The target is the S4 domain-containing protein YaaA: MKEVKISTEYIKLDQFLKWVGVCDTGVDAKHFILDGNVKVNGELELRRGRKLYPEDKVEAGGTQFLVK

The starting design is a 94-residue minibinder: QQEQLKKEDKAAIDNLTGVLEDEEQDAATATIIERQYIKSFAEMLKRRLKMAAKASPAEAKAMYERLAKLKEFFKEFLKKLEEKRRLLALKASQ

Predicted complex (target, then binder):
């Protein structure tokens, strides 16, 4: 599990995926999310605008991330 | 065991609430998202009903009471979603 520090109150899921390098663009992130490739806190997530707060767990691209 | 179910209930409710608040403007994309979350919630209700059928009478009573609340929430969610869809359709026609 990789720990990912954010400096803001939250980060949107599509921005997060670009930040950690799973997706290159916002369009790529949107399609990646809609294709069912992302779980947040163990549940399928389809909303590119899902807000991720500290302690949220993201599973994407074969990697688990912990937001810090 | 009941504490874990309460956490799962809250998460499921929060997910559907998030669908209502989602700002997706593309109707086809919004439909895909909505259908998946509706399906997921309905499947959770089915799993809880099966669990209640196998539980002791005391545990089953508590589970059926929570299921009734979840079903009422789901009915209200569907009403709100239908209104959201009507507003989106109206905006698209302008």
């Amino acid at each position: 599990m990789k720990e990912v520090k954010i400096s803001t109150e939250y980060i949107k899921l599509d921005q997060f995926l670009k930040w950690v390098g799973v997706c290159d663009t916002g369009v790529d992130a949107k399609h990646f999310i809609l294709d069912g490739n992302v779980k947040v806190n163990g549940e399928l997530e389809l909303r590119r605008g899902r807000k991720l707060y500290p302690e949220d767990k993201v599973e994407a691209g074969g990697t688990q991330f912990l937001v810090k | 065991q009941q504490e874990q179910l309460k956490k799962e209930d809250k998460a499921a409710i929060d997910n559907l609430t998030g669908v209502l608040e989602d700002e997706e403007q593309d109707a086809a994309t919004a439909t895909i998202i909505e259908r998946q979350y509706i399906k997921s919630f309905a499947e959770m209700l089915k799993r809880r009903l099966k669990m209640a059928a196998k539980a002791s009478p005391a545990e089953a009573k508590a589970m059926y009471e929570r299921l009734a609340k979840l079903k009422e929430f789901f009915k209200e969610f569907l009403k709100k979603l239908e209104e959201k869809r009507r507003l989106l359709a109206l905006k698209a026609s302008q």

The site on YaaA combines a helical stretch bearing Lys30, Leu34 and Asp35 with loop residues, among them Lys12 and the run from Gly42 to Arg47. It mixes leucines with acidic and basic side chains. All structures and changes in binding described here are predictions, and none has been measured. Each mutant is compared with the baseline, the best design up to that point.

## Mutant 1: Glu24 and Ile33

The binder receives glutamine in place of loop residue Glu24 and phenylalanine in place of Ile33, in helix 2. The starting design has no reliable pose, so neither has known partners. In silico, affinity declines relative to the baseline. The mutant cannot be placed reliably either, leaving the decline unexplained.

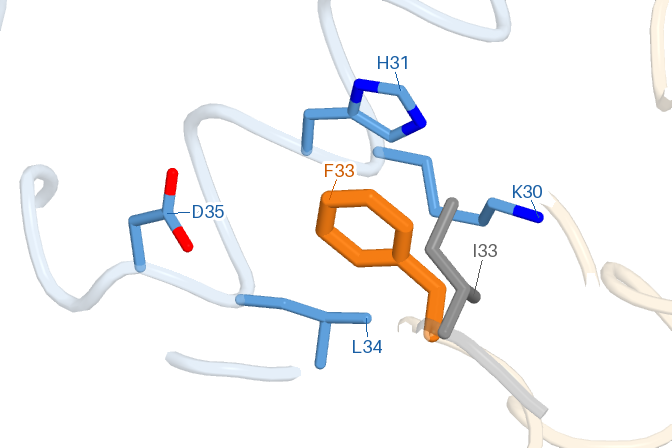
Phenylalanine (orange) in place of Ile33 (gray), with target Lys30, His31, Leu34 and Asp35 (blue), the old binder overlaid on the new pose. Each close-up shows one of several predicted models, with close polar atoms joined by dashes; the discussion ignores those that don't recur across predictions.

## Mutant 2: Gly18

Helix 1 takes aspartate in place of Gly18, whose partners are likewise unknown. With this replacement, predicted affinity falls. The pose remains uncertain and offers no explanation.

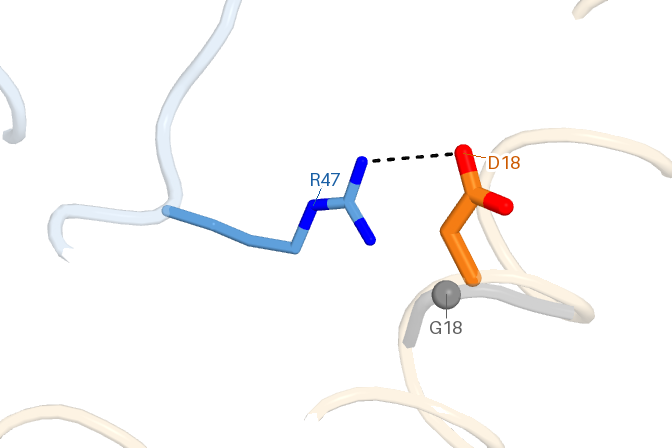
Aspartate in place of Gly18, with target Arg47.

## Mutant 3: Ala12

Phenylalanine stands in place of Ala12, another helix 1 residue without assigned contacts. The result is a large improvement in predicted binding, and this mutant becomes the baseline. The binder now has a defined pose, with Phe12 grazing target Glu43. So light a contact hardly explains the gain, although the ring may help settle the binder in one orientation.

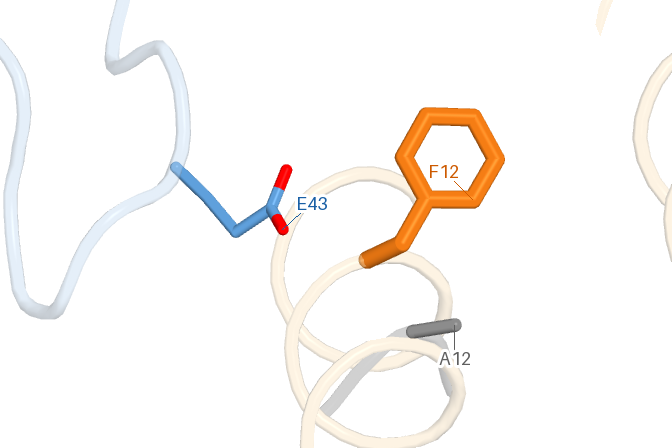
Phenylalanine in place of Ala12, with target Glu43.

## Mutant 4: Asp22 and Ile33

Arginine goes in place of Asp22, a loop residue resting on target Arg47, and tyrosine in place of Ile33, which lies against target Leu34 and Leu46. The computed verdict is severe impairment, and the pose becomes uncertain. Arginine may repel target Arg47, or tyrosine may crowd the leucines; the two effects cannot be separated.

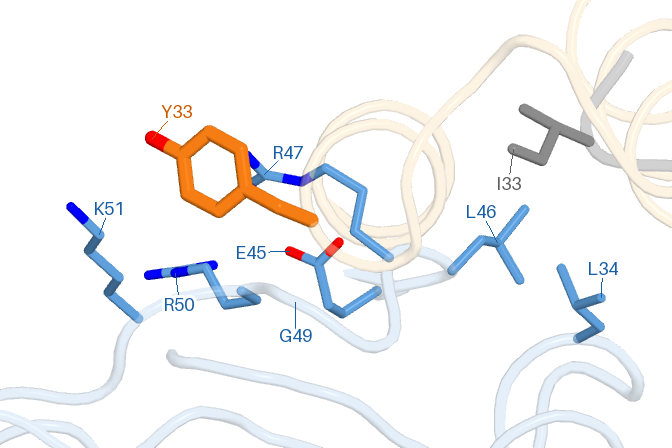
Tyrosine in place of Ile33, overlaid on the earlier pose, with target residues including Leu34, Leu46 and Arg47.

## Mutant 5: Ser40

Helix 2 takes tyrosine in place of Ser40, which only just reaches target Leu44. Following this replacement, the complex shows greatly improved predicted binding, and Tyr40 joins the baseline. It packs against target Leu44 and hydrogen-bonds to target Glu43, which also gains a contact with binder Ala11. Tyrosine probably bridges a gap that serine cannot, offering a ring to the leucine and a hydroxyl to the carboxylate.

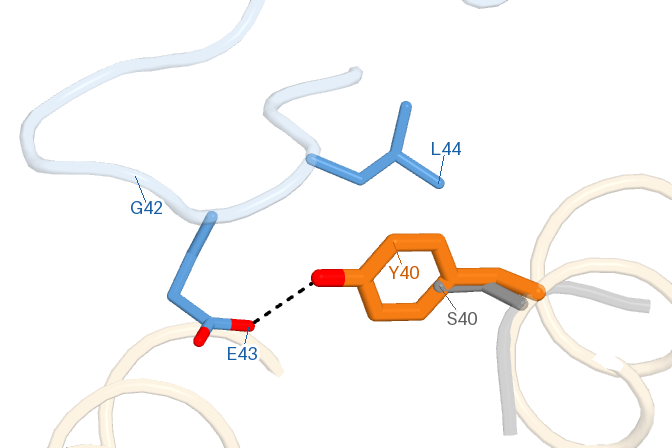
Tyrosine in place of Ser40, with target Gly42, Glu43 and Leu44.

## Mutant 6: Phe12 and Thr29

Asparagine goes in place of Phe12, which grazes target Glu43, and histidine in place of Thr29, a helix 2 residue lying on target Leu34. In silico, affinity drops far below the baseline. Asn12 still brushes target Glu43, while His29 meets target Lys30 and Leu34. Losing the phenyl ring or accommodating a bulkier residue at 29 may outweigh the added contact.

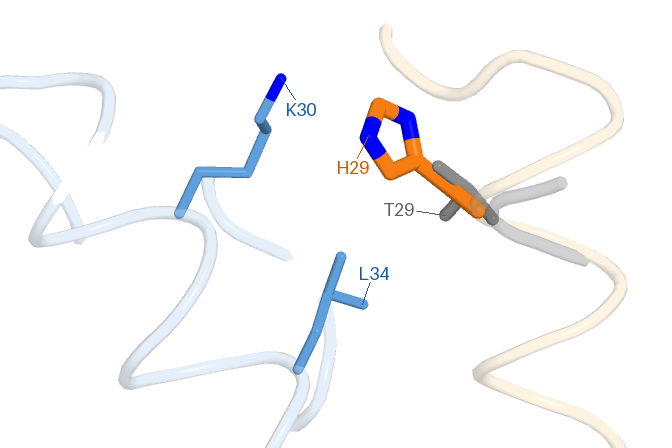
Histidine in place of Thr29, with target Lys30 and Leu34.

## Mutant 7: Asp22

The loop takes glutamine in place of Asp22, now in only light contact with target Arg47. With glutamine introduced, predicted affinity falls sharply, and no dependable pose remains. The negative charge may matter more than the contact suggests, since attraction to arginine does not require close packing.

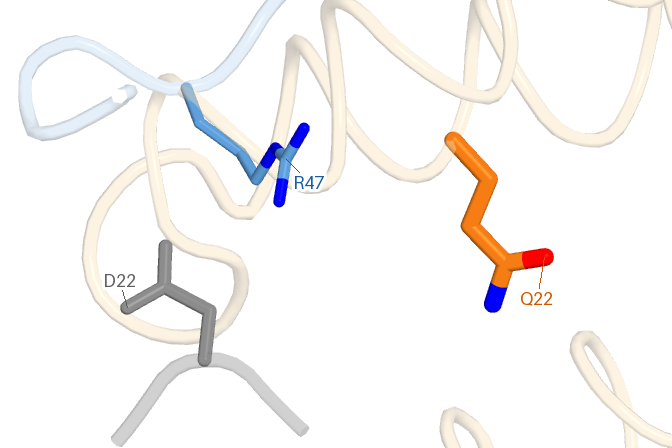
Glutamine in place of Asp22, overlaid on the earlier pose, with target Arg47.

## Mutant 8: Val19

Tryptophan stands in place of Val19, which sits in helix 1 against target Arg47. What follows is a steep decline in modelled binding. The binder can no longer be placed with confidence, plausibly because an indole is too large for the space valine occupies.

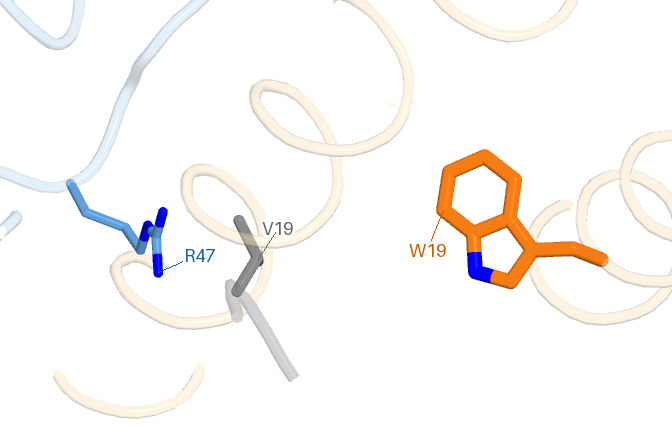
Tryptophan in place of Val19, overlaid on the earlier pose, with target Arg47.

## Mutant 9: Tyr40

Leucine goes in place of Tyr40, which hydrogen-bonds to target Glu43 and covers target Leu44. The predicted verdict is a large impairment. Leu40 keeps the packing but lacks the hydrogen bond, and binder Tyr37 loses both its packing and its backbone bond to target Leu44. A new salt bridge from binder Asp26 to target Lys30 does not compensate. Tyr40 thus appears to help seat its neighbour too.

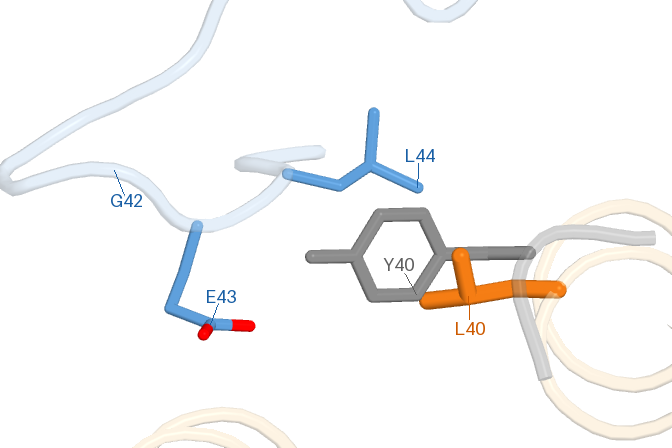
Leucine in place of Tyr40, with target Gly42, Glu43 and Leu44.

## Mutant 10: Tyr37 and Tyr40

Helix 2 takes phenylalanine in place of Tyr37 and glutamine in place of Tyr40. Tyr37 lies on target Leu44 and Leu46 and hydrogen-bonds to the former's backbone; Tyr40 engages target Glu43 and Leu44. After these replacements, the complex shows much weaker predicted binding and no reliable pose. The missing hydroxyl at 37, the missing ring at 40, or both could be responsible.

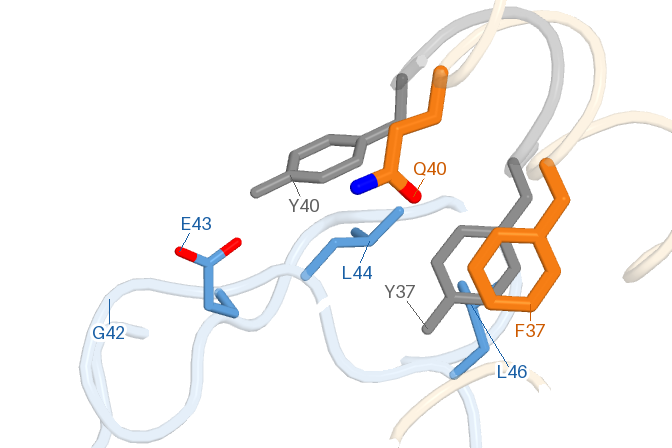
Phenylalanine and glutamine in place of Tyr37 and Tyr40, with target Gly42, Glu43, Leu44 and Leu46.

## Mutant 11: Asn15 and Pro57

Threonine goes in place of Asn15, which hydrogen-bonds from helix 1 to the backbone of target Leu44, and alanine in place of Pro57, a helix 3 residue with no steady target contact. In silico, affinity improves, and both replacements enter the baseline. Thr15 merely brushes target Glu43, Leu44, Glu45 and Arg47, while Ala57 gains no partner. The contacts do not explain the gain; threonine may fit more easily, or removing proline may steady helix 3.

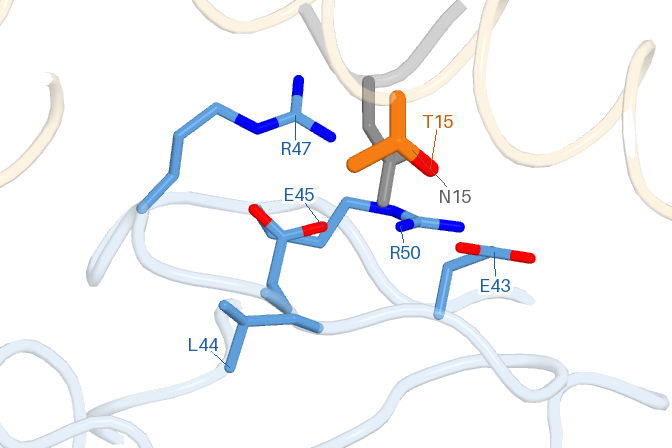
Threonine in place of Asn15, with target Glu43, Leu44, Glu45, Arg47 and Arg50.

## Mutant 12: Ile32 and Ile33

Helix 2 takes methionine in place of Ile32 and glutamate in place of Ile33. Both isoleucines touch target Leu34, and Ile33 also meets target Leu46. With the pair introduced, computed affinity falls steeply and the pose becomes unreliable. Burying a carboxylate against leucines is a likely cost, though methionine may contribute.

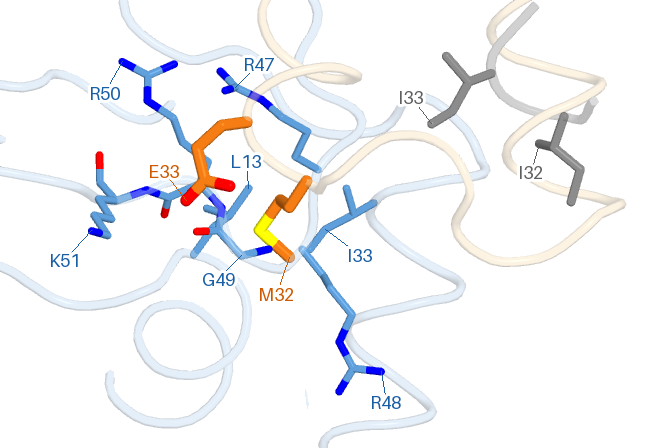
Methionine and glutamate in place of Ile32 and Ile33, overlaid on the earlier pose, with target residues including Arg47 through Lys51.

## Mutant 13: Ile33

Valine in place of Ile33 trims one carbon from the side chain that meets target Leu34 and Leu46. The result is a large decline in predicted binding, with no trustworthy pose. Since valine is also hydrophobic and branched, the patch seems to demand precise filling.

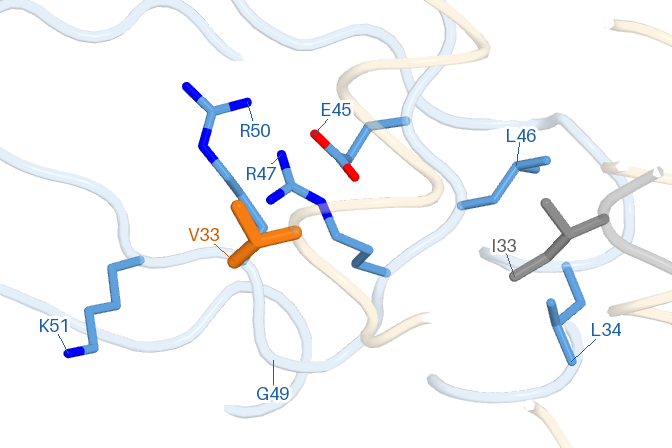
Valine in place of Ile33, overlaid on the earlier pose, with target residues including Leu34 and Leu46.

## Mutant 14: Phe12 and Thr15

Alanine returns in place of Phe12, which now packs against target Glu43, and asparagine in place of Thr15, which skims the same target loop. The modelled verdict is severe impairment. Asn15 regains its bond to the backbone of target Leu44, while Ala12 scarcely reaches target Glu43. Mutant 3 suggests that losing the ring contributes, though neither replacement is isolated here.

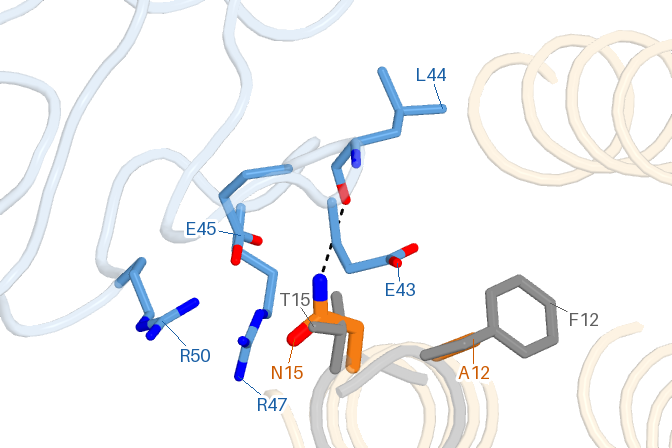
Alanine and asparagine in place of Phe12 and Thr15, with target residues including Glu43 and Leu44.

## Mutant 15: Gln36 and Tyr37

Helix 2 takes phenylalanine in place of Gln36 and methionine in place of Tyr37. Gln36 hydrogen-bonds to the target backbone at Leu34 and Asp35, Tyr37 does so at Leu44, and both touch target Leu46. Following these replacements, predicted binding is greatly impaired. Phe36 spreads over target Asp35, Gly36, Leu44 and Leu46, while Met37 retains only target Leu46.

Binder Thr15 gains a backbone bond to target Leu44, but Tyr40 loses its hydrogen bond, Val19 leaves target Arg47, and binder Asp14 approaches the like-charged target Glu43. Extra packing apparently cannot repay the lost bonds and this repulsion.

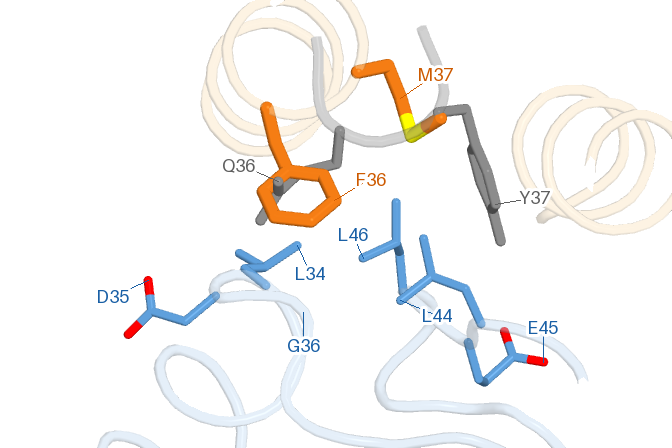
Phenylalanine and methionine in place of Gln36 and Tyr37, with target residues including Leu34, Asp35, Leu44 and Leu46.

## Mutant 16: Tyr37

Glutamine goes in place of Tyr37, the partner of target Leu44 and Leu46. In silico, affinity sinks far below the baseline, and the pose is uncertain. Glutamine can form hydrogen bonds, but presumably lacks the reach and broad nonpolar face needed here.

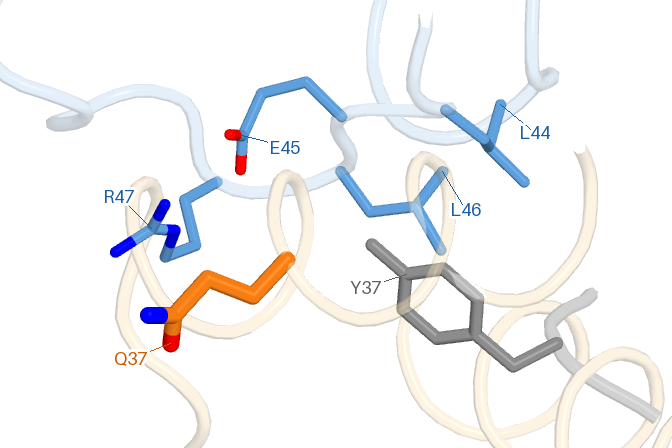
Glutamine in place of Tyr37, overlaid on the earlier pose, with target Leu44 through Arg47.

## Mutant 17: Ile33 and Gln36

Methionine stands in place of Ile33, which meets target Leu34 and Leu46, and isoleucine in place of Gln36, which bonds to the target backbone. With both introduced, predicted affinity falls. Met33 keeps both leucines and adds target Arg47. Ile36 touches target Leu46 but makes no hydrogen bonds, and binder Ile32 leaves target Leu34. Either loss could account for the decline.

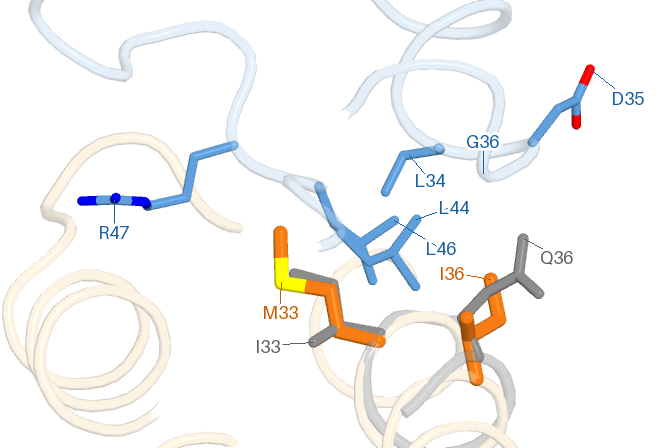
Methionine and isoleucine in place of Ile33 and Gln36, with target residues including Leu34, Asp35, Leu46 and Arg47.

## Mutant 18: Phe12

Isoleucine goes in place of Phe12, which rests on target Glu43. This brings a decline in computed binding. Ile12 keeps the same partner, so the contacts alone give no reason; a flat ring may cover the glutamate's methylene groups better.

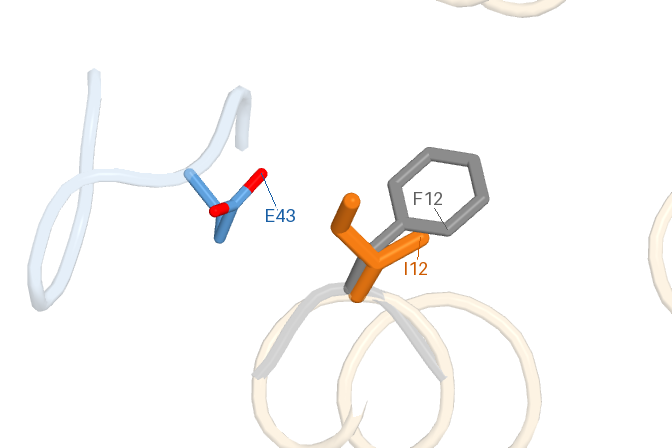
Isoleucine in place of Phe12, with target Glu43.

## Mutant 19: Glu8

Helix 1 takes histidine in place of Glu8, which lightly touches target Glu43. The predicted verdict is essentially no change, and the baseline stands. His8 both packs against target Glu43 and hydrogen-bonds to it, but the bond may merely replace one made with water.

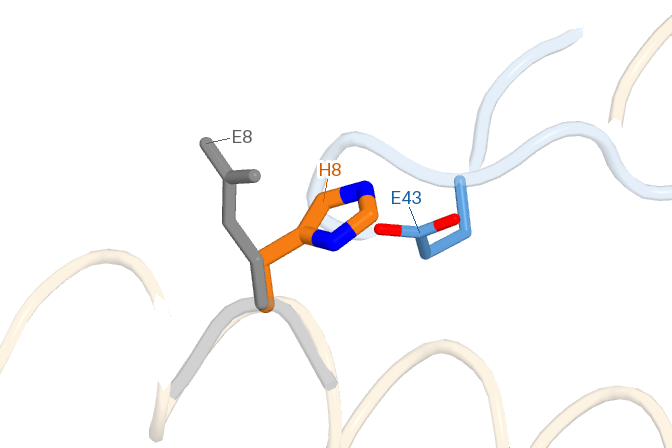
Histidine in place of Glu8, with target Glu43.

## The resulting design

The best design is mutant 11: QQEQLKKEDKAFIDTLTGVLEDEEQDAATATIIERQYIKYFAEMLKRRLKMAAKASAAEAKAMYERLAKLKEFFKEFLKKLEEKRRLLALKASQ

It carries Phe12, Thr15, Tyr40 and Ala57, has a confidently modelled interface, and is predicted to bind far better than the starting design.

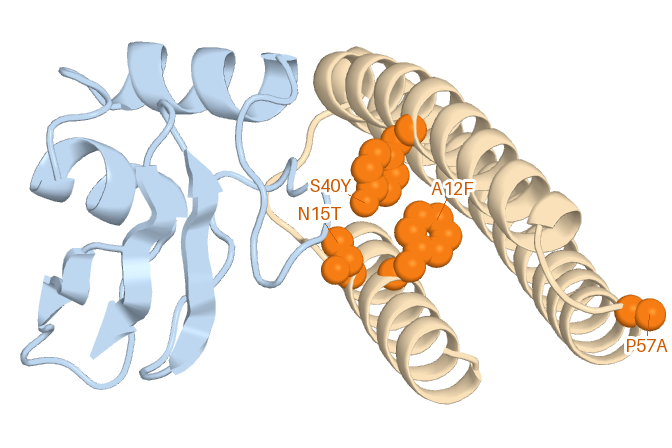
The final complex, with the target pale blue, the binder pale orange and the side chains that differ from the start as orange spheres.

Against YaaA, the predictions favour a helix that covers target Leu34, Leu44 and Leu46 while hydrogen-bonding to the groups around them. On the binder, this means a closely fitting isoleucine at 33, supported by Thr29 and Ile32, and tyrosines at 37 and 40 that combine packing with bonds to the target's Leu44 backbone and Glu43. Gln36 adds bonds to the target backbone, although it is replaced only alongside other residues.

Around this core, the predictions favour an aromatic ring at 12 against target Glu43, and a compact residue at 19 and an acidic one at 22 beside target Arg47. Binder Glu24 supplies a salt bridge to target Lys12. The changes to avoid, by these models, are shrinking or enlarging Ile33, adding bulk at 19, removing the charge at 22, and trading the hydrogen bonds of helix 2 for nonpolar contact alone.